# Reading a nanobody interface on a Gulosibacter hydrolase

The starting design is a nanobody that sits across helices and loops of its target, a HAD-IA family hydrolase from Gulosibacter.

Target sequence: MLDLTVSGLLLDMDGTLVDSNALVEKIWQEFAHRHGLELASILEVSHGRPSIDTVREFLPDADAATHWEERNWIEAQGLASTDGVVEIPGAAEFMTRVDALGIPVSIVTSAPRDLAIKRFDAAGVPFPANAITADDITTGKPDPQPFALGAQLLGLPAGVCAAFEDSGAGLNSARGAGCAAVVVGSYDGPETIGLPRISNWDAVGLESAGEAFRVFTASEA

Starting nanobody: EVQLVESGGGVVQPGRSLRLSCAASGFTISDYNMHWVRQAPGKGLEWIGNIFRNGKTVYNPSLKSLVTISRDDSTNTLYLQMNSLRAEDTAIYYCARNDGGWFSPRILRGLDSWGKGTLVTVSS

Predicted structure:
Amino acid sequence: MLDLTVSGLLLDMDGTLVDSNALVEKIWQEFAHRHGLELASILEVSHGRPSIDTVREFLPDADAATHWEERNWIEAQGLASTDGVVEIPGAAEFMTRVDALGIPVSIVTSAPRDLAIKRFDAAGVPFPANAITADDITTGKPDPQPFALGAQLLGLPAGVCAAFEDSGAGLNSARGAGCAAVVVGSYDGPETIGLPRISNWDAVGLESAGEAFRVFTASEA
Amino acid sequence: EVQLVESGGGVVQPGRSLRLSCAASGFTISDYNMHWVRQAPGKGLEWIGNIFRNGKTVYNPSLKSLVTISRDDSTNTLYLQMNSLRAEDTAIYYCARNDGGWFSPRILRGLDSWGKGTLVTVSS
Repeated sequence: MLDLTVSGLLLDMDGTLVDSNALVEKIWQEFAHRHGLELASILEVSHGRPSIDTVREFLPDADAATHWEERNWIEAQGLASTDGVVEIPGAAEFMTRVDALGIPVSIVTSAPRDLAIKRFDAAGVPFPANAITADDITTGKPDPQPFALGAQLLGLPAGVCAAFEDSGAGLNSARGAGCAAVVVGSYDGPETIGLPRISNWDAVGLESAGEAFRVFTASEA
Repeated sequence: EVQLVESGGGVVQPGRSLRLSCAASGFTISDYNMHWVRQAPGKGLEWIGNIFRNGKTVYNPSLKSLVTISRDDSTNTLYLQMNSLRAEDTAIYYCARNDGGWFSPRILRGLDSWGKGTLVTVSS
């Protein structure tokens, strides 16, 4: 179960606060179809990473202009529709409580900023003041940079931040930065061994603990 | 011209219920996230809650059991239902909108248009 005392929160978007999996998979299906690729191979590596990195990996013989053209097409597809985008249960109330307690918080997402804002809005989840997005990074998840920048944005050492993630790339990024990583959802890859887990936000409590904050799940066991 | 006009305020006895309205013009209410905020005499602004464009509502935890926000898209009107009113609910009540960007309930940043407010006085 989860019970941490921390000074700040670093939160992934897709699969953690917002469920856009159906939309994202549909977009990758069309990309795979357009280029004669296997969707399953793309999905093995794409989750939690910037789309440009996935495009480069699966189109290694294409030039940079083509890579960016495809990445822009992918983003345009995501911006053209929010059908099926929903809250991870309890995320909106969790984010409201985080704000009410004044807990330092940043989003840490592989998505561009305008896409992240659109998805939060479609899901009905408050978007906080601080976010590290694809626009802010040079090396994406699983590299530690995104979460390290998130902690830096909050003015906190990474070691006093809890990082919530649903993907192997994201968990590796958070742990590499020195954060206390927490798994959200059902992903059970090797990156999750020994980490606390929540299914969703409905049972997650928050309270002040001096100048720090306690983040916990209620447990009968 | 974007305009928000609250109505339905007045004097009400403790324990009673009251529904406030906010008529929106110059924009389609369902295209925005809509909020209720209040200010008690001599106090700062207090966020009550909001309704997202998809219809989902989120409330100030301290008020969650006492209020309900709803919207009628056919009349372009936002509502606040308040139950079991107490003297401390005496305030000017404002509706406001957010375009989907950042907003903070604690410091009330991110609300781009506000009504002029309607006064509710809870008095025995």

Residues are numbered sequentially along each chain, not by an antibody scheme. The binder's CDR2 loop meets target Glu87 and the stretch from Asp121 to Pro126. CDR3 reaches target Asp99, Gly102, Pro128 and Ala129, while the framework touches helical Glu93 and Thr96. Every structure and binding outcome here is computed, with no measurement behind it.

Each step mutates the current lead, meaning the best design so far, and is compared with it.

## Step 1: Phe52→Ser

Binder Phe52, in CDR2, lies against target loop residues Gly124, Val125 and Pro126. The predicted verdict on Phe52→Ser is that it destabilizes binding, so the starting design stays. The variant cannot be placed reliably, but a small polar serine probably leaves this nonpolar patch uncovered.

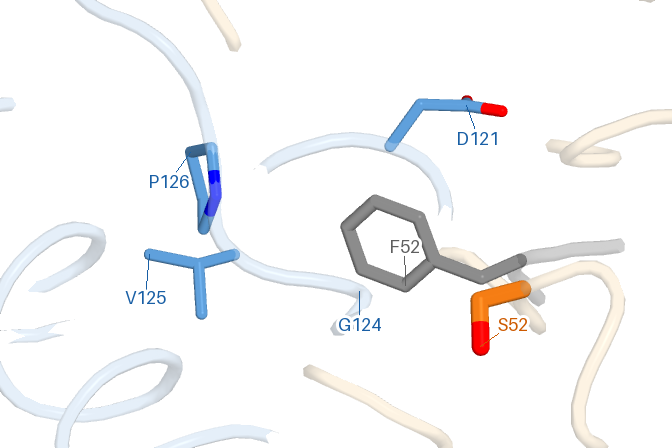
Phe52→Ser near target Asp121 and Gly124 to Pro126, with the old side chain gray, the new one orange and target residues blue. The close-ups each come from a single predicted structure, whose polar contacts are dashed; some don't hold up in repeat predictions, and the text doesn't count them.

## Step 2: Arg106→Ile

Binder Arg106, in CDR3, hydrogen-bonds with target Asp99 and touches Gly102. Arg106→Ile gives a predicted affinity loss and is dropped. Its contacts are uncertain, though isoleucine offers neither side-chain hydrogen bonds nor a positive charge to suit the aspartate.

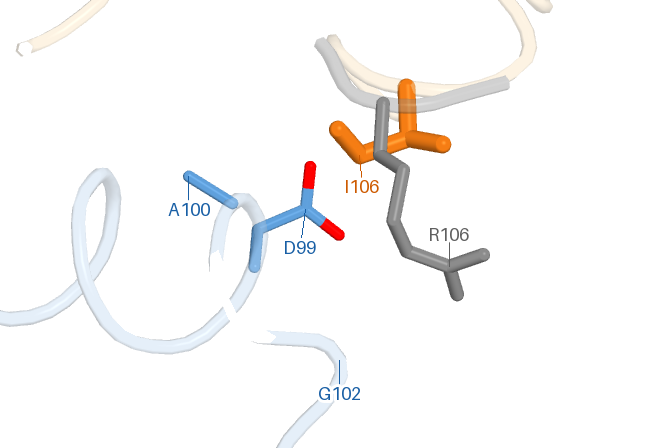
Arg106→Ile beside target Asp99, Ala100 and Gly102.

## Step 3: Pro105→Ile

Binder Pro105, in CDR3, rests on target Asp99. The model suggests that Pro105→Ile leaves affinity higher than before, and this variant becomes the current lead.

Ile105 spans target Thr96, Asp99 and Ala100, and its backbone hydrogen-bonds to Asp99. Isoleucine covers more of the helix and has the backbone NH that proline lacks. These gains apparently outweigh the loss of binder Arg106's hydrogen bond to the Asp99 backbone.

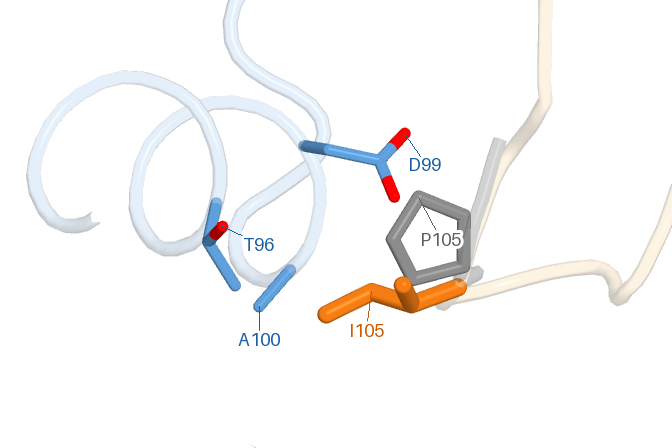
Pro105→Ile beside target Thr96, Asp99 and Ala100.

## Step 4: Tyr59→Arg + Gly101→Pro

Binder Tyr59, in CDR2, only grazes target Thr96, and Gly101, in CDR3, has no persistent partner. Tyr59→Arg + Gly101→Pro is computed to stabilize the complex, and both mutations carry forward.

Pro101 now touches helical target Ile117, while Arg59 makes no lasting contact. Proline may add nonpolar contact and stiffen the loop, but the paired change prevents crediting either mutation alone.

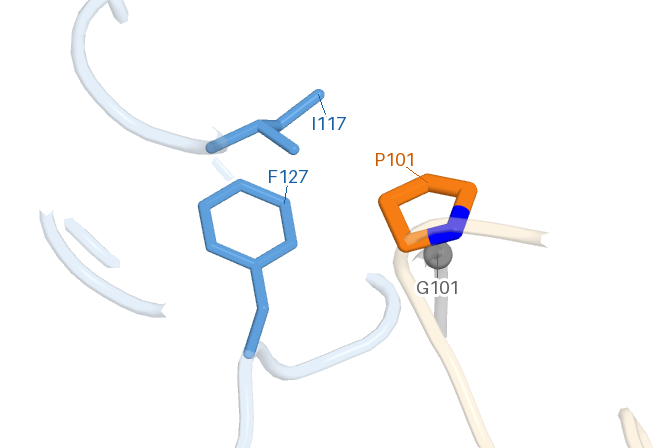
Gly101→Pro near target Ile117 and Phe127.

## Step 5: Arg53→Gly + Ser104→Glu

Binder Arg53 forms a salt bridge with target Asp121, and binder Ser104 hydrogen-bonds to Asp99. In predicted binding, the Arg53→Gly + Ser104→Glu variant is severely impaired, so the current lead stands.

No trustworthy arrangement emerges. Removing a positive charge near one aspartate and adding a negative charge near another could both hurt.

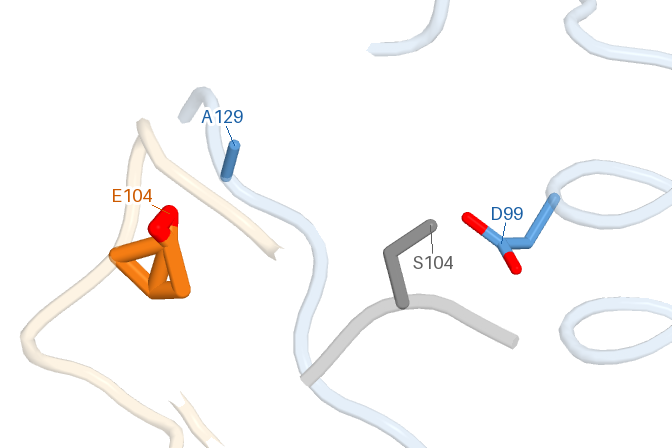
Ser104→Glu, overlaid on the earlier design's pose, with target Asp99 and Ala129.

## Step 6: Lys56→Tyr

Binder Lys56, in CDR2, makes a salt bridge with target Glu87 and touches Gly124. Lys56→Tyr is predicted to be strongly destabilizing for binding and is set aside. The new contacts are unresolved, but neutral tyrosine cannot preserve the charge pair, which may explain the loss.

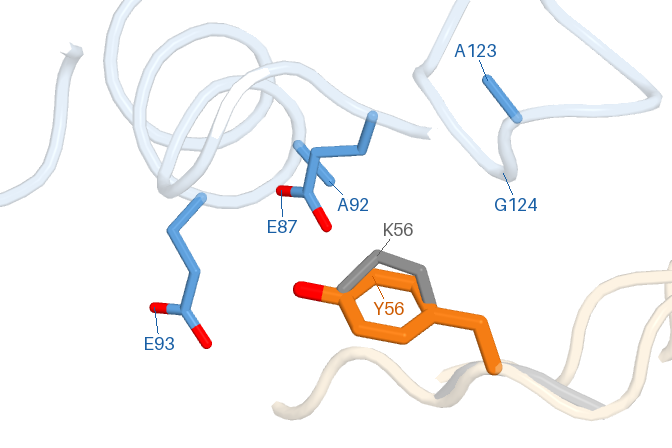
Lys56→Tyr, overlaid on the earlier design's pose, with target Glu87, Ala92, Glu93, Ala123 and Gly124.

## Step 7: Ile105→Gly

Binder Ile105 covers target Thr96, Asp99 and Ala100. Ile105→Gly brings a large predicted affinity loss, so isoleucine stays.

The variant's placement is uncertain. Glycine also has a backbone NH, so that group alone seems insufficient: the side chain's bulk, or its restraint on the loop, probably matters.

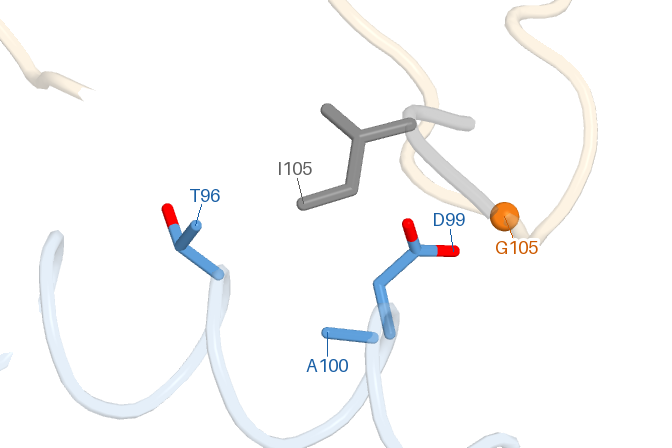
Ile105→Gly, overlaid on the earlier design's pose, with target Thr96, Asp99 and Ala100.

## Step 8: Phe52→Gly

Binder Phe52 still covers target Gly124 to Pro126. The model suggests that Phe52→Gly leaves affinity far lower than before, and the current lead holds. There is no dependable structure to inspect, but as with serine, losing the ring's broad surface is the likely cost.

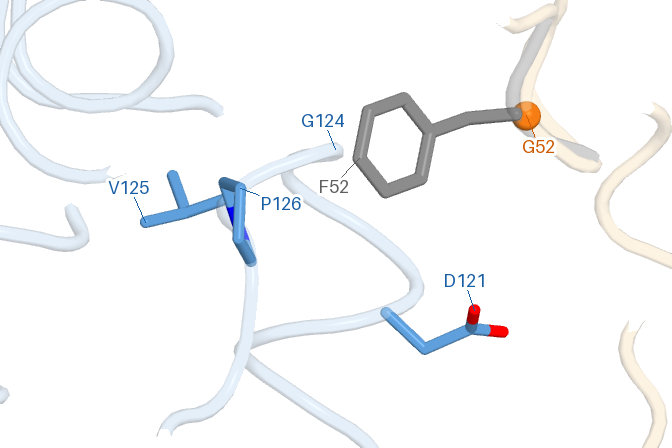
Phe52→Gly near target Asp121, Gly124, Val125 and Pro126.

## Step 9: Phe52→His + Arg53→Phe

Binder Phe52 lies on that same target loop, while neighboring Arg53 pairs with target Asp121. Phe52→His + Arg53→Phe greatly destabilizes the modelled complex, and neither mutation is kept.

The binding geometry is unclear. Histidine is smaller and more polar than phenylalanine, and Phe53 cannot form a salt bridge, so either change could be responsible.

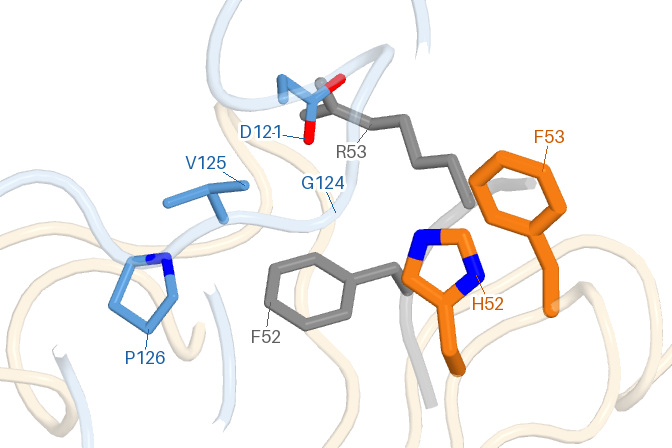
Phe52→His + Arg53→Phe near target Asp121 and Gly124 to Pro126.

## Step 10: Pro101→Leu

Binder Pro101 sits against target Ile117. Binding of the Pro101→Leu variant is predicted to be greatly impaired, so proline remains.

Leucine's contacts cannot be assigned. Since it is also nonpolar, the position may depend on proline's compact shape or backbone constraint more than on hydrophobicity.

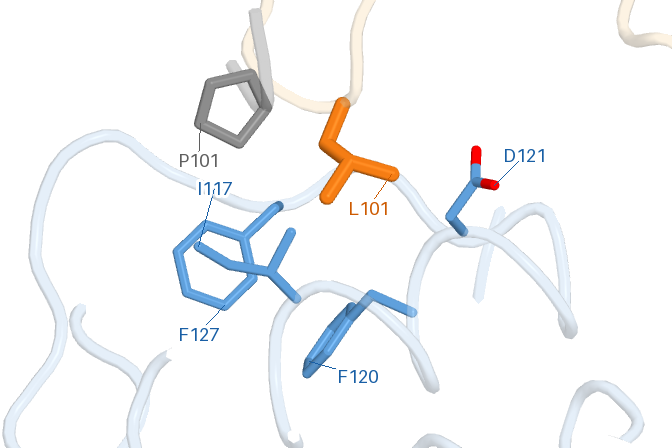
Pro101→Leu near target Ile117, Phe120, Asp121 and Phe127.

## Step 11: Trp102→Tyr + Phe103→Lys

In the binder's CDR3, Trp102 lies over target Pro128 and Ala129, and Phe103 just brushes target Phe127. The computed verdict on Trp102→Tyr + Phe103→Lys is strong destabilization, and the pair is discarded.

The variant finds no convincing fit. A smaller ring, a new charge near nonpolar residues or a reshaped loop could each contribute.

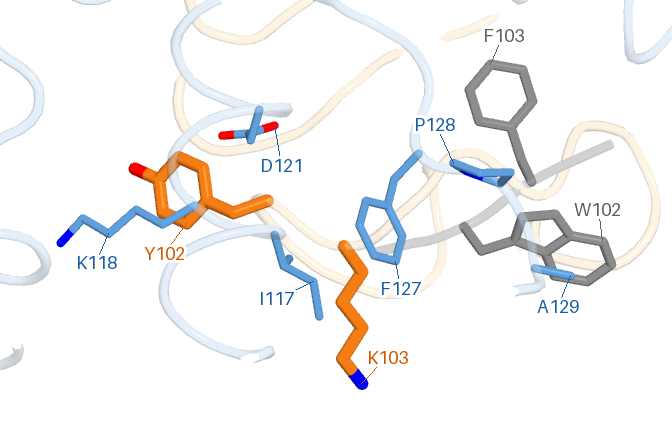
Trp102→Tyr + Phe103→Lys, overlaid on the earlier design's pose, with target Ile117, Lys118, Asp121 and Phe127 to Ala129.

## Step 12: Lys56→Leu

Binder Lys56 still engages target Glu87 and Gly124. Lys56→Leu gives a large loss of predicted affinity, so lysine stays. Although the geometry is again unsettled, aromatic and aliphatic replacements both fare badly, suggesting that the charge matters.

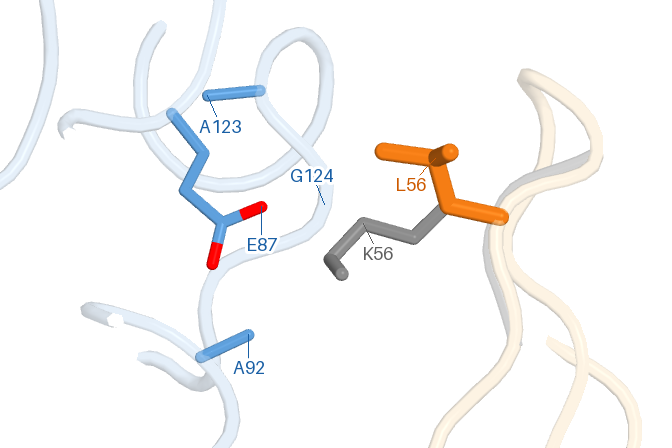
Lys56→Leu, overlaid on the earlier design's pose, with target Glu87, Ala92, Ala123 and Gly124.

## Step 13: Pro101→Gly + Trp102→Phe

Binder Pro101 touches target Ile117, and binder Trp102 covers Pro128 and Ala129. The model suggests that Pro101→Gly + Trp102→Phe lowers affinity, leaving the current lead in place.

Phe102 keeps tryptophan's partners, but Gly101 loses its hold on Ile117. This fits a useful role for proline, though the smaller ring at 102 may share the cost.

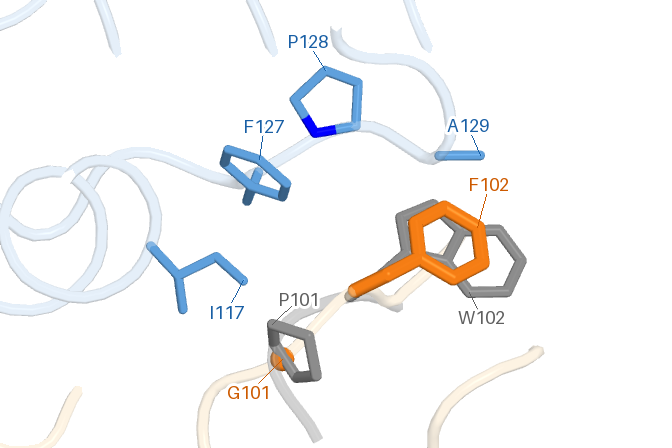
Pro101→Gly + Trp102→Phe near target Ile117, Phe127, Pro128 and Ala129.

## Step 14: Asn54→Arg

Binder Asn54, in CDR2, hydrogen-bonds to the backbone of target Ala122. Asn54→Arg is predicted to stabilize the complex, and the variant becomes the current lead.

Arg54 lies along Ala122 and hydrogen-bonds to the backbone and side chain of target Thr82. Binder Phe52 gains contact with Asp121, and binder Lys56 adds hydrogen bonds to the Ala123 and Gly124 backbones, while binder Val58 loses contact with Thr96. Arginine's reach probably anchors another target loop and lets CDR2 settle more snugly.

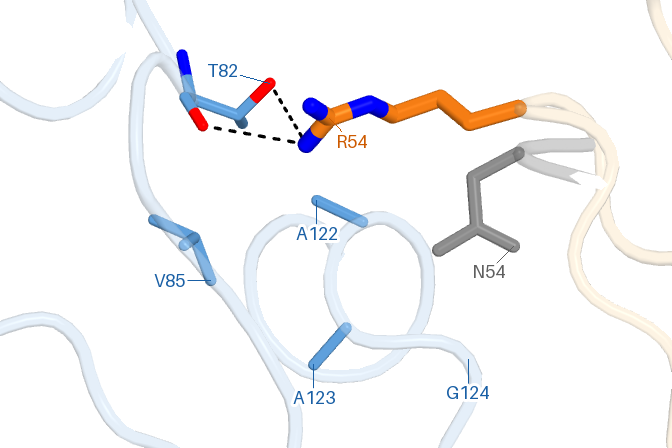
Asn54→Arg near target Thr82, Val85 and Ala122 to Gly124.

## Step 15: Arg54→Asn + Trp102→Tyr

Binder Arg54 links target Thr82 and Ala122, while binder Trp102 rests on Pro128 and Ala129. Predicted binding is impaired in the Arg54→Asn + Trp102→Tyr variant, so neither mutation is adopted.

Asn54 returns to the Ala122 backbone, and the neighboring contact changes of step 14 reverse. Tyr102 retains tryptophan's partners. The reversion could account for the loss, leaving tyrosine's own effect unknown.

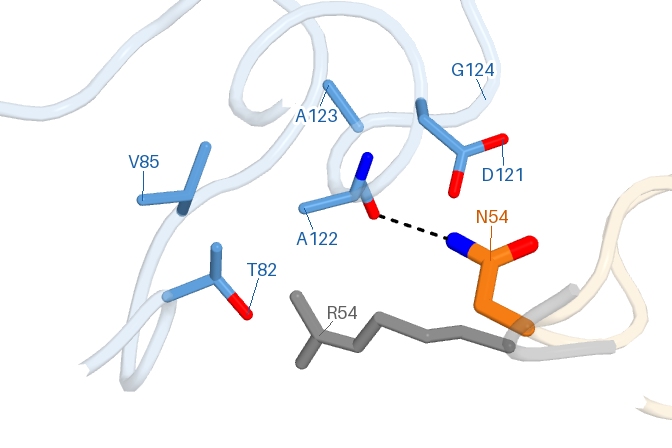
Arg54→Asn near target Thr82, Val85 and Asp121 to Gly124.

## The best design and what the target favors

The best design is the step 14 variant, carrying Asn54→Arg + Tyr59→Arg + Gly101→Pro + Pro105→Ile. It is predicted to bind far better than the start, with a confidently modelled interface.

Final sequence: EVQLVESGGGVVQPGRSLRLSCAASGFTISDYNMHWVRQAPGKGLEWIGNIFRRGKTVRNPSLKSLVTISRDDSTNTLYLQMNSLRAEDTAIYYCARNDGPWFSIRILRGLDSWGKGTLVTVSS

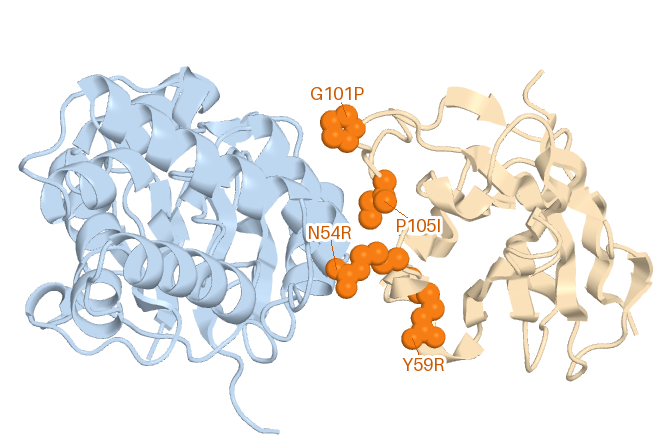
The whole final complex, with the target pale blue, the binder pale orange and side chains that differ from the start as orange spheres.

In the binder's CDR2, the predictions favor phenylalanine at 52 over target Gly124 to Pro126, flanked by long, positive side chains: Arg53 for Asp121, Arg54 for Thr82 and Lys56 for Glu87.

In CDR3, they favor nonpolar bulk at 105 against the target helix, with hydrogen-bonding Ser104 and Arg106 around target Asp99. Compact Pro101 suits target Ile117, and aromatic Trp102 covers Pro128 and Ala129.

Binder positions 53, 59, 102, 103 and 104 change only in pairs, so their individual preferences are less certain. Binder Asn33, Trp47 and Lys64 contact target Asp121, Thr96 and Glu93, respectively, but go untested.

The predictions argue against shrinking binder position 52 or 105, putting leucine at 101, or trading the charge at 56 or 106 for a hydrophobic group. More tentatively, they disfavor an acidic side chain beside target Asp99.